# Fitting a helical minibinder to a peptidase M15A domain

Charged, polar and greasy side chains lie close together at this site on a peptidase M15A C-terminal domain-containing protein. A binder must cover the nonpolar patches while compensating any polar groups it takes away from water.

The target sequence is: MMNDNLFNEIDLSERLSPHFTVGEMMRSGEAVKRRIKNVPKTEGRDGEVLREEVMENLKALCECVLEPLRRHVGRVIVTSGYRSPVLNKAIHGAFDSQHLRGEAVDIHVTGAEMCRKYATVLRQTDFDQMILEPLEATCKRWIHISYRRDGRNRHQILGEK

The starting binder, with 63 residues and two helices, is: QAEFSEEAEEFYAAYFEKYRSAYTNAVENGSGKSKAELRKLARKIREEFQRRYPGIYSEEDFQ

Co-folded model of the target and the binder:
């Protein structure tokens, strides 16, 4: 268990952008199940991306990717945003996952038609990486999308079949 | 295609959180779980979901 002094109080109701809050970017069913406090720390080990940078990255992702998407498709359901290092490891995330930096979200999508509509809108953004999971499902249920605040966005699309 | 209520869709999406994370890792790095391992993980999660929430899950949603 991390020292609780490292988890300075955070305002989950604060808005990162007009339609997206801090809290919805921190939400994780796996974190709740495992009793993991899934918020970025104000101080930590070398190499850990801390709260200030995570929040700036999330704000940029919301403003540059999610708000444009929302304007075209309506409510966007975020199912994973920021992941603390402990959470990321517990759920088999990549060692250098963009979720660790607040640069990525997983969003819920119902069905192949909506997935294509979402992807079409997202392709018009300066996104870094989009992952479309089609693996053996009769309908698609999510998209992984990321954005890099430093401007080195790849427009990379993975996971298509 | 089966349609869930909004609450059930959100719960379903949360239930697959671990699968999504593992899938992203495998696709990005090529060194994580294989397609077969990912399919096995997804099947285990689907079976647990179906056991806990019978009647709001259809095999067609995963085929």
């Amino acid at each position: 268990m991390m020292n609780d002094n490292l988890f300075n109080e955070i305002d989950l109701s604060e808005r990162l952008s007009p339609h997206f809050t801090v809290g919805e970017m921190m939400r994780s069913g796996e974190a709740v199940k495992r009793r993991i406090k899934n918020v970025p720390k104000t101080e930590g080990r070398d190499g850990e991306v801390l709260r200030e940078e995570v929040m700036e990255n999330l704000k940029a992702l919301c403003e540059c990717v999610l708000e444009p998407l929302r304007r075209h498709v309506g409510r966007v359901i975020v199912t994973s945003g920021y992941r603390s290092p402990v959470l990321n490891k517990a759920i088999h995330g990549a060692f250098d996952s963009q979720h660790l930096r607040g640069e990525a979200v997983d969003i819920h999508v119902t069905g192949a038609e909506m997935c294509r509509k979402y992807a079409t809108v997202l392709r018009q953004t300066d996104f870094d990486q989009m992952i479309l999971e089609p693996l053996e499902a009769t309908c698609k249920r999510w998209i992984h999308i990321s954005y890099r605040r430093d401007g080195r966005n790849r427009h990379q699309i993975l996971g298509e079949k | 295609q089966a349609e869930f209520s909004e609450e059930a869709e959100e719960f379903y999406a949360a239930y697959f959180e671990k699968y999504r994370s593992a899938y992203t890792n495998a696709v990005e790095n090529g060194s994580g779980k294989s397609k077969a391992e990912l399919r096995k993980l997804a099947r285990k999660i689907r079976e647990e979901f179906q056991r806990r929430y019978p009647g709001i899950y259809s095999e067609e949603d995963f085929q």

Every structure and effect here comes from a prediction model, and no binding was measured. Each variant is built from the running best and compared with it. Residues belong to the binder unless marked as the target's.

## Y12N

Problem. What happens when a helix 1 tyrosine becomes asparagine?

Solution. Y12N is expected to hurt. Y12 rests against target R141, and a short amide probably cannot replace that ring surface. The variant's placement is uncertain, so its contacts are unknown.

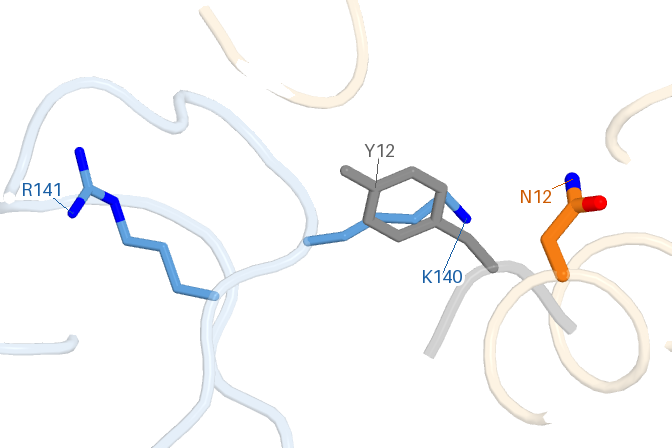
Y12N near target K140 and R141, with the old side chain gray, the new one orange and target residues blue. Dashes in these pictures mark polar contacts in a single prediction; some don't hold up in repeat predictions, and the text doesn't count them.

## E17D+L38I+F62L

Problem. How do three fairly conservative mutations fare together?

Solution. Predicted affinity is much lower, and no reliable pose emerges. E17 hydrogen-bonds to target S28 and the backbone of target G29 and E30, which a shorter aspartate may not reach. L38 and F62 only graze the target, making E17D the likeliest cause, though it is not isolated.

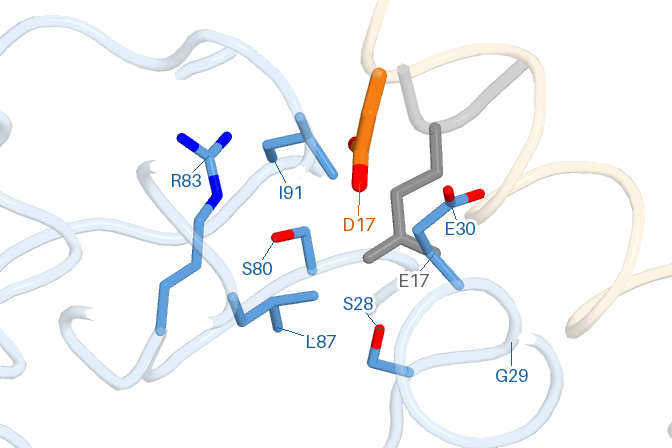
E17D beside target S28, G29, E30 and I91.

## E6R+E9R+E17D

Problem. What if two helix 1 glutamates become arginines while a third shortens?

Solution. This variant is expected to be a far weaker binder. E6 and E9 form salt bridges with target R75 and R141 respectively, so arginines could turn attraction into repulsion. With E17 also altered and the pose unresolved, the blame cannot be divided.

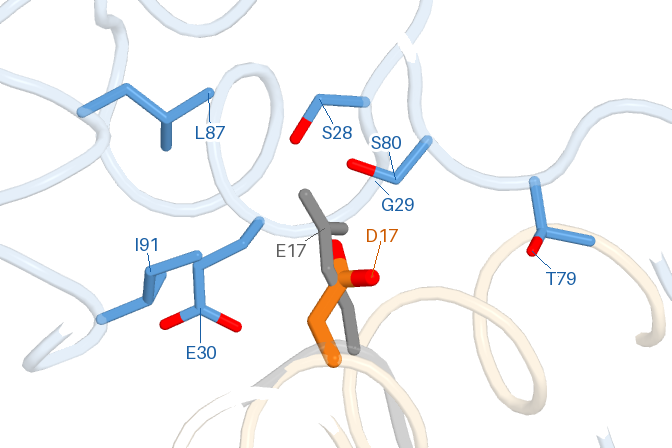
E17D with target S28, G29, E30 and T79.

## E6A+Y19T+D61E

Problem. What follows from trimming two helix 1 side chains and lengthening a tail acid?

Solution. The combination is predicted to destabilize the complex. Alanine cannot keep the salt bridge from E6 to target R75. Y19 hydrogen-bonds to target E133 and lies against target L135, probably beyond threonine's reach, while D61 has no lasting contact. Either helix mutation could matter, but the model offers no trustworthy pose.

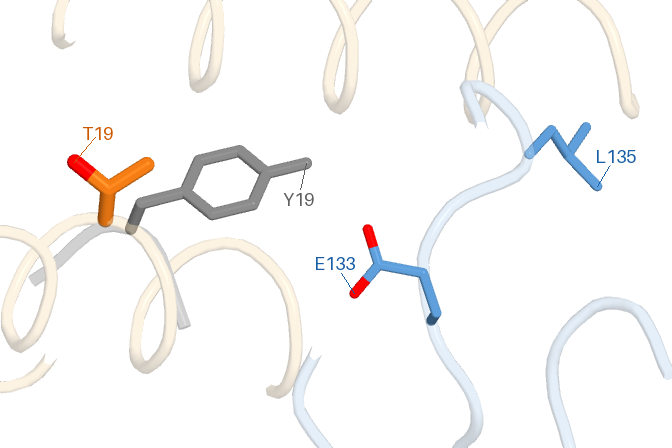
Y19T near target E133 and L135.

## N25W

Problem. How does tryptophan fare in place of this helix 1 asparagine?

Solution. Predicted affinity falls sharply. N25 hydrogen-bonds to the backbone of target H92 and nestles against target G93 and A94. An indole may be too bulky so near the main chain, although its placement is unsettled.

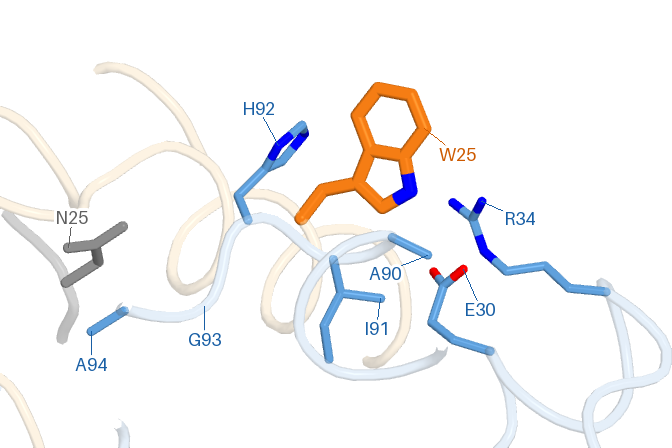
N25W laid onto the earlier pose, near target H92, G93 and A94.

## S21W

Problem. What does tryptophan do one helical turn earlier?

Solution. S21W is expected to hurt badly. S21 hydrogen-bonds to target R83 and the backbone of target I91 and G93. No dependable pose is found, but a broad, rigid ring plausibly crowds this recess.

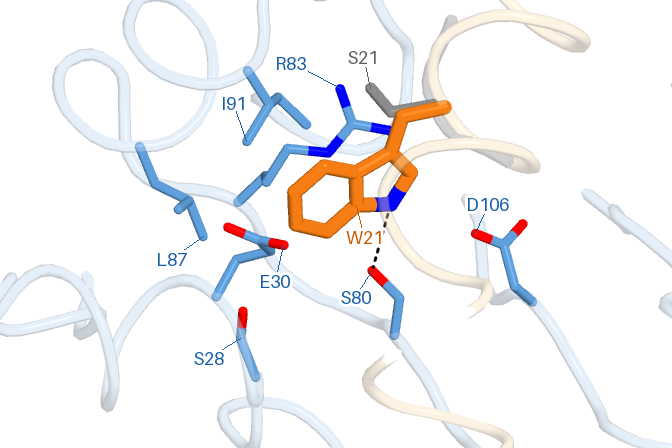
S21W among target R83, L87, I91 and D106.

## E6R

Problem. What is the effect of this charge reversal alone?

Solution. E6R is expected to give a weaker binder, with an uncertain pose. It replaces the acidic partner of target R75 with a like charge, the probable cause. The penalty is milder than for E6R+E9R+E17D, suggesting that the other two mutations together add a cost.

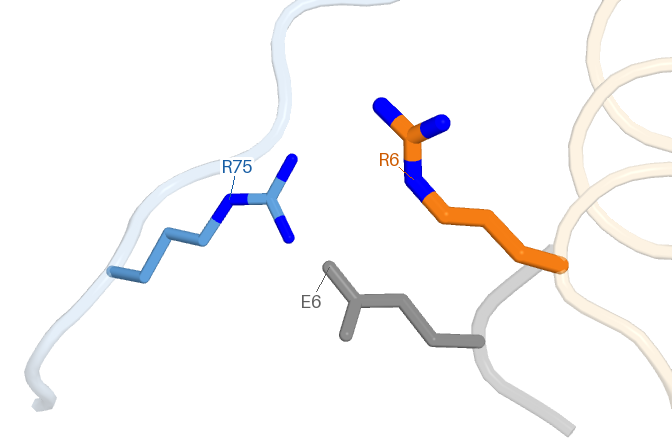
E6R laid onto the earlier pose, beside target R75.

## F4Y

Problem. What does an added hydroxyl do near the start of helix 1?

Solution. Predicted affinity is lower. F4 has no steady contact, and Y4 merely brushes target K140. Meanwhile E6 loses its salt bridge with target R75, and Y23 leaves target I131. These losses may explain the result, though their link to the hydroxyl is unclear.

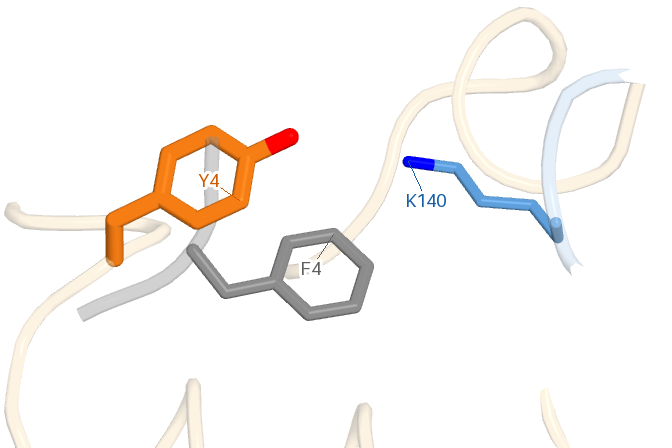
F4Y near target K140, with the old binder laid onto the new pose.

## E9K+N25H+L38V

Problem. How do a charge reversal, a new imidazole and a smaller helix 2 side chain combine?

Solution. They are predicted to destabilize the complex severely, leaving its geometry in doubt. E9 hydrogen-bonds to target H108 and pairs with target R141, which would tend to repel lysine. Histidine may also disturb N25's bond to the target H92 backbone, while L38 only skims target L135. No single cause is established.

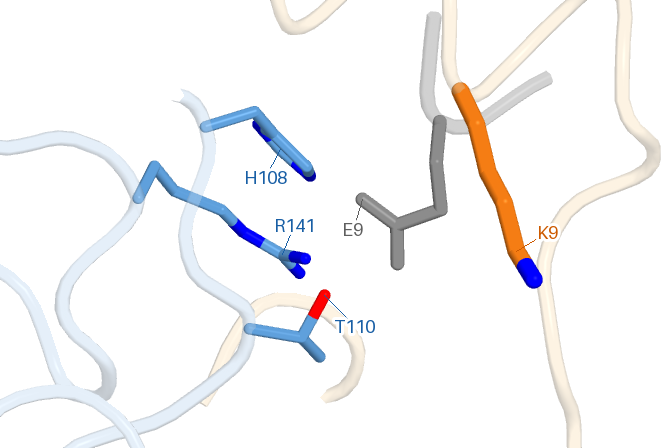
E9K laid onto the earlier pose, near target H108, T110 and R141.

## S21I

Problem. What if this serine becomes a branched hydrocarbon?

Solution. A much weaker binder is expected, without a credible pose. Isoleucine gives up serine's hydrogen bonds and branches close to the helix backbone. Like tryptophan, it may be the wrong shape for the space between target R83 and I91.

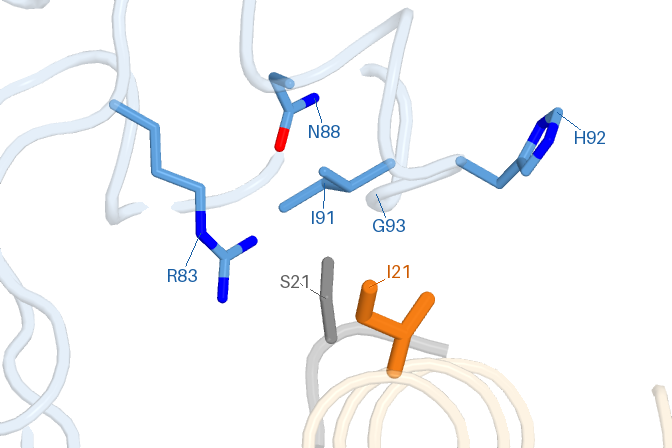
S21I beside target R83, I91, H92 and G93.

## E6T+E10D+R20Y

Problem. What results when helix 1 trades two charges for hydroxyls and shortens an acid?

Solution. The set is expected to hurt greatly. R20 pairs with target D106, hydrogen-bonds to target T79 and leans on target W142. Tyrosine cannot supply that charge, nor can T6 form a salt bridge with target R75; E10 has no steady partner here. Both lost charges are suspects, but the new arrangement is unresolved.

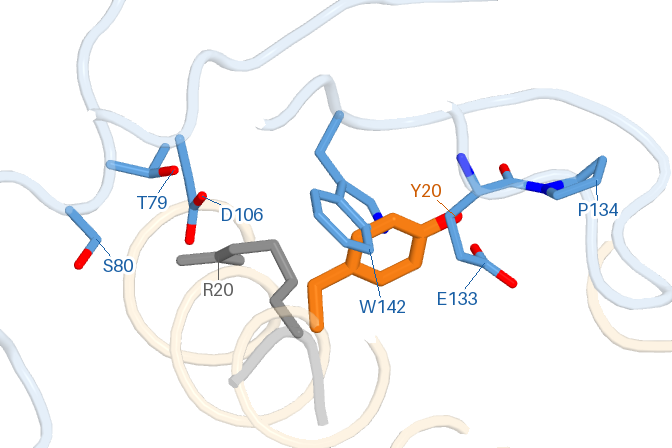
R20Y laid onto the earlier pose, near target T79, D106 and W142.

## E28Q

Problem. What happens when an acid late in helix 1 becomes an amide?

Solution. Predicted affinity is higher, and this variant becomes the running best. E28 simply touches target Q129, whereas Q28 hydrogen-bonds to it and also reaches target I131. An amide can donate as well as accept hydrogen bonds, and is probably easier to bury beside isoleucine. V27 also gains contact with target I131, while Y23 loses it and A13 leaves target T79.

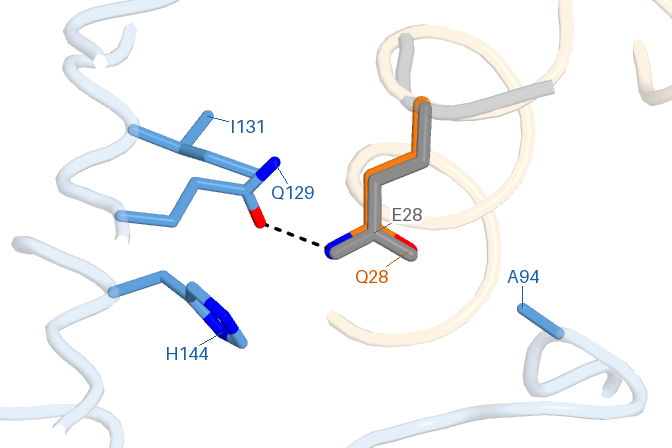
E28Q with target Q129, I131 and H144.

## E10I+Y15G+N29S

Problem. How does helix 1 respond to a new isoleucine, glycine and serine?

Solution. These mutations are predicted to destabilize the complex. In the running best, E10 pairs with target R75 and touches target I77; in the variant's shifted pose, I10 meets target V32 and K33 instead. Despite gains elsewhere, E6 loses target R75 and E17 loses target I91. Positions 15 and 29 make little or no contact, but glycine may loosen the helix, so I10 cannot be singled out.

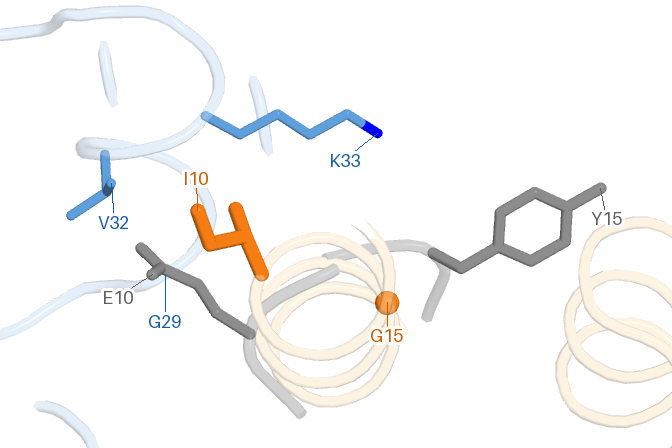
E10I and Y15G with target G29, V32 and K33, the old binder laid onto the new pose.

## E10V+S21A+A26I

Problem. What do three nonpolar substitutions in helix 1 do?

Solution. Together they are expected to help, and all three enter the running best. V10 gives up the salt bridge with target R75 but keeps contact with target I77. A21 still touches target I91, so serine's hydrogen bonds appear dispensable, and I26 makes no steady contact. Elsewhere, E17 gains a salt bridge with target R83 and E9 a hydrogen bond to target H108, while K18 leaves target I91 and H92. The credit belongs to the set.

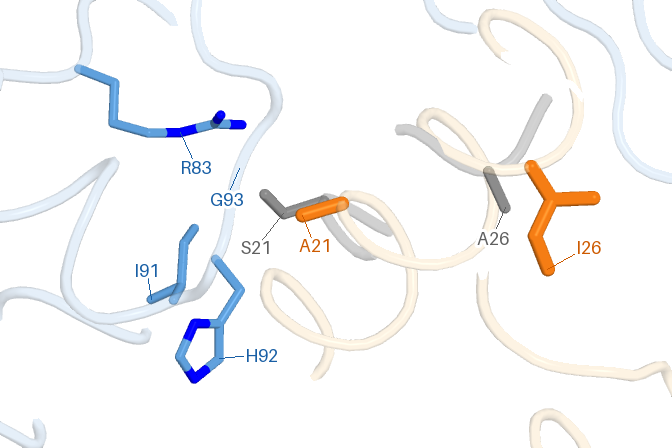
S21A and A26I, with target R83, I91, H92 and G93.

## Y12L+A13D+A21F

Problem. What if a tyrosine becomes leucine and two alanines grow?

Solution. Predicted affinity drops steeply, and the binder cannot be placed reliably. Y12 now rests on target K140, A13 on target H108 and A21 on target I91. Aspartate may bury a charge, leucine offers less surface, and phenylalanine recalls the rigid bulk of S21W. Any of them could contribute.

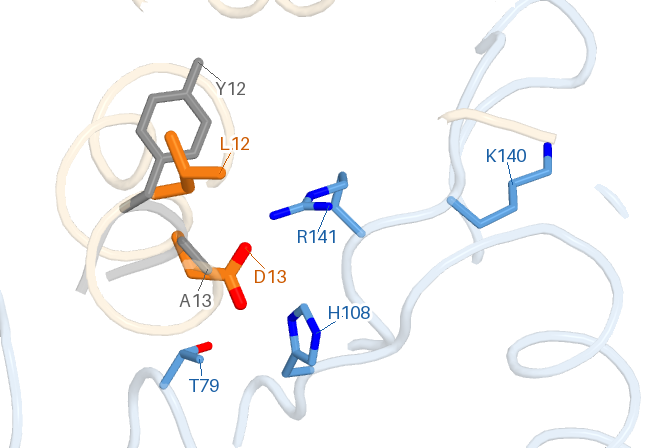
A13D and Y12L near target T79, H108, K140 and R141.

## Q50M

Problem. How does methionine fare in place of a helix 2 glutamine?

Solution. Q50M is expected to make a far weaker binder. Neither side chain has a steady target contact. A13 does lose target H108, but the contacts do not explain so large an effect.

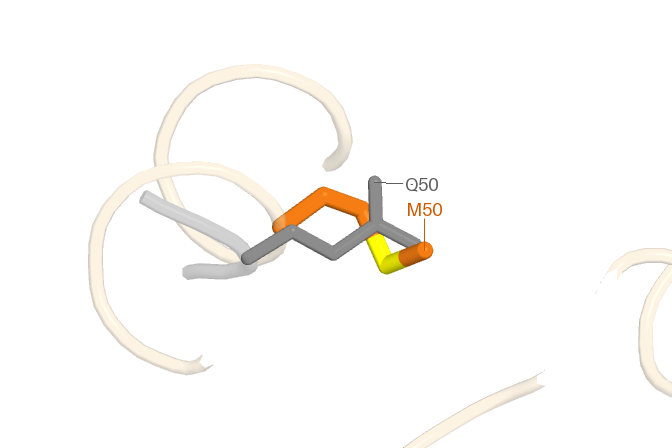
Q50M, with no target residue close enough to draw.

## A21R

Problem. What does a long, charged side chain do at position 21?

Solution. A21R is predicted to stabilize the complex and joins the running best. R21 keeps contact with target I91 and adds a salt bridge with target D106, despite the nearby like charge of target R83. Flexibility may let arginine reach this acid where rigid or branched hydrophobes fit poorly. The pose also shifts: E6 gains a salt bridge with target R27 while nearing target E24, and E17 loses its hydrogen bond to target S28.

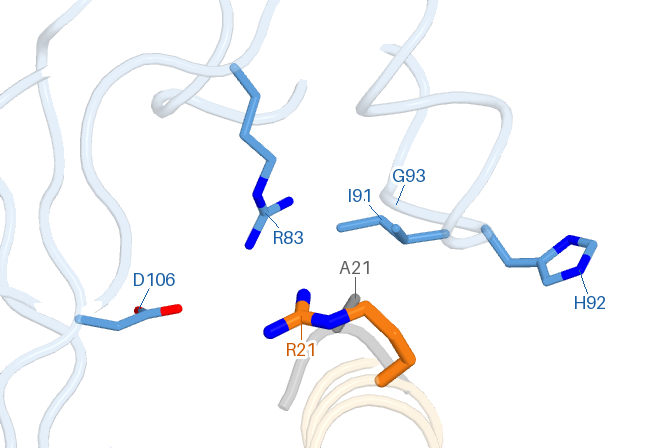
A21R among target R83, I91 and D106.

## E60V

Problem. What follows when a tail glutamate becomes valine?

Solution. The mutation is expected to hurt considerably. E60 only grazes target G111, V60 has no steady contact, and I45 in helix 2 separates from target C139. The tail may rearrange, but these small changes leave the size of the penalty unexplained.

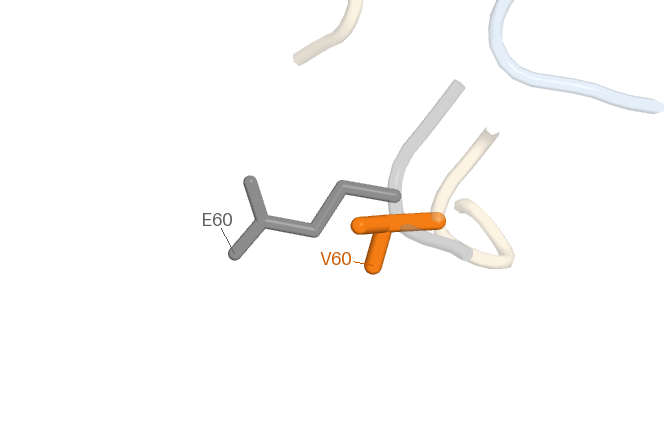
E60V with the old binder laid onto the new pose and no target residue close enough to draw.

## What this target wants from a binder

The overall best carries E10V+S21R+A26I+E28Q. Its predicted affinity is far higher than the starting binder's, and its interface is modelled with confidence.

Its sequence is: QAEFSEEAEVFYAAYFEKYRRAYTNIVQNGSGKSKAELRKLARKIREEFQRRYPGIYSEEDFQ

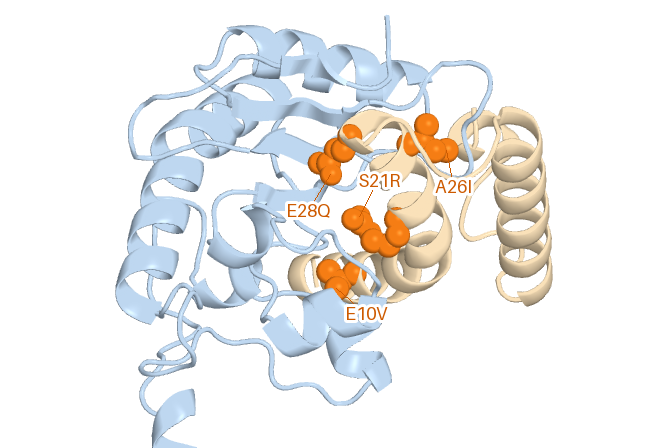
The final complex, with the target pale blue, the binder pale orange and side chains that differ from the start as orange spheres.

The predictions favor an interface carried mainly by helix 1. It begins with an acid at position 6 facing target R27 and R75, and a glutamate at 9 bonding to target H108. Arginine at 21 pairs with target D106, and a neutral amide at 28 bonds to target Q129. Between them, E17 lies against target E30 and I91, and R20 against target W142, though neither is tested alone.

Nonpolar surface completes the modelled fit. F16 covers target C139 and K140, Y19 and Y23 meet target E133 and W142, and V27 touches target I131 and L158. Helix 2 reaches target C139 through A42 and I45, while the tail forms backbone hydrogen bonds with target G111 and R141.

The predictions disfavor a positive charge at 6, asparagine at 12, rigid or branched hydrophobes at 21 and tryptophan at 25. Reversing the charge at 9 and shortening E17 also look unfavorable, but only on the evidence of combined mutations. F4Y, Q50M and E60V are all expected to hurt despite little direct contact, so positions outside the interface cannot be assumed free to change.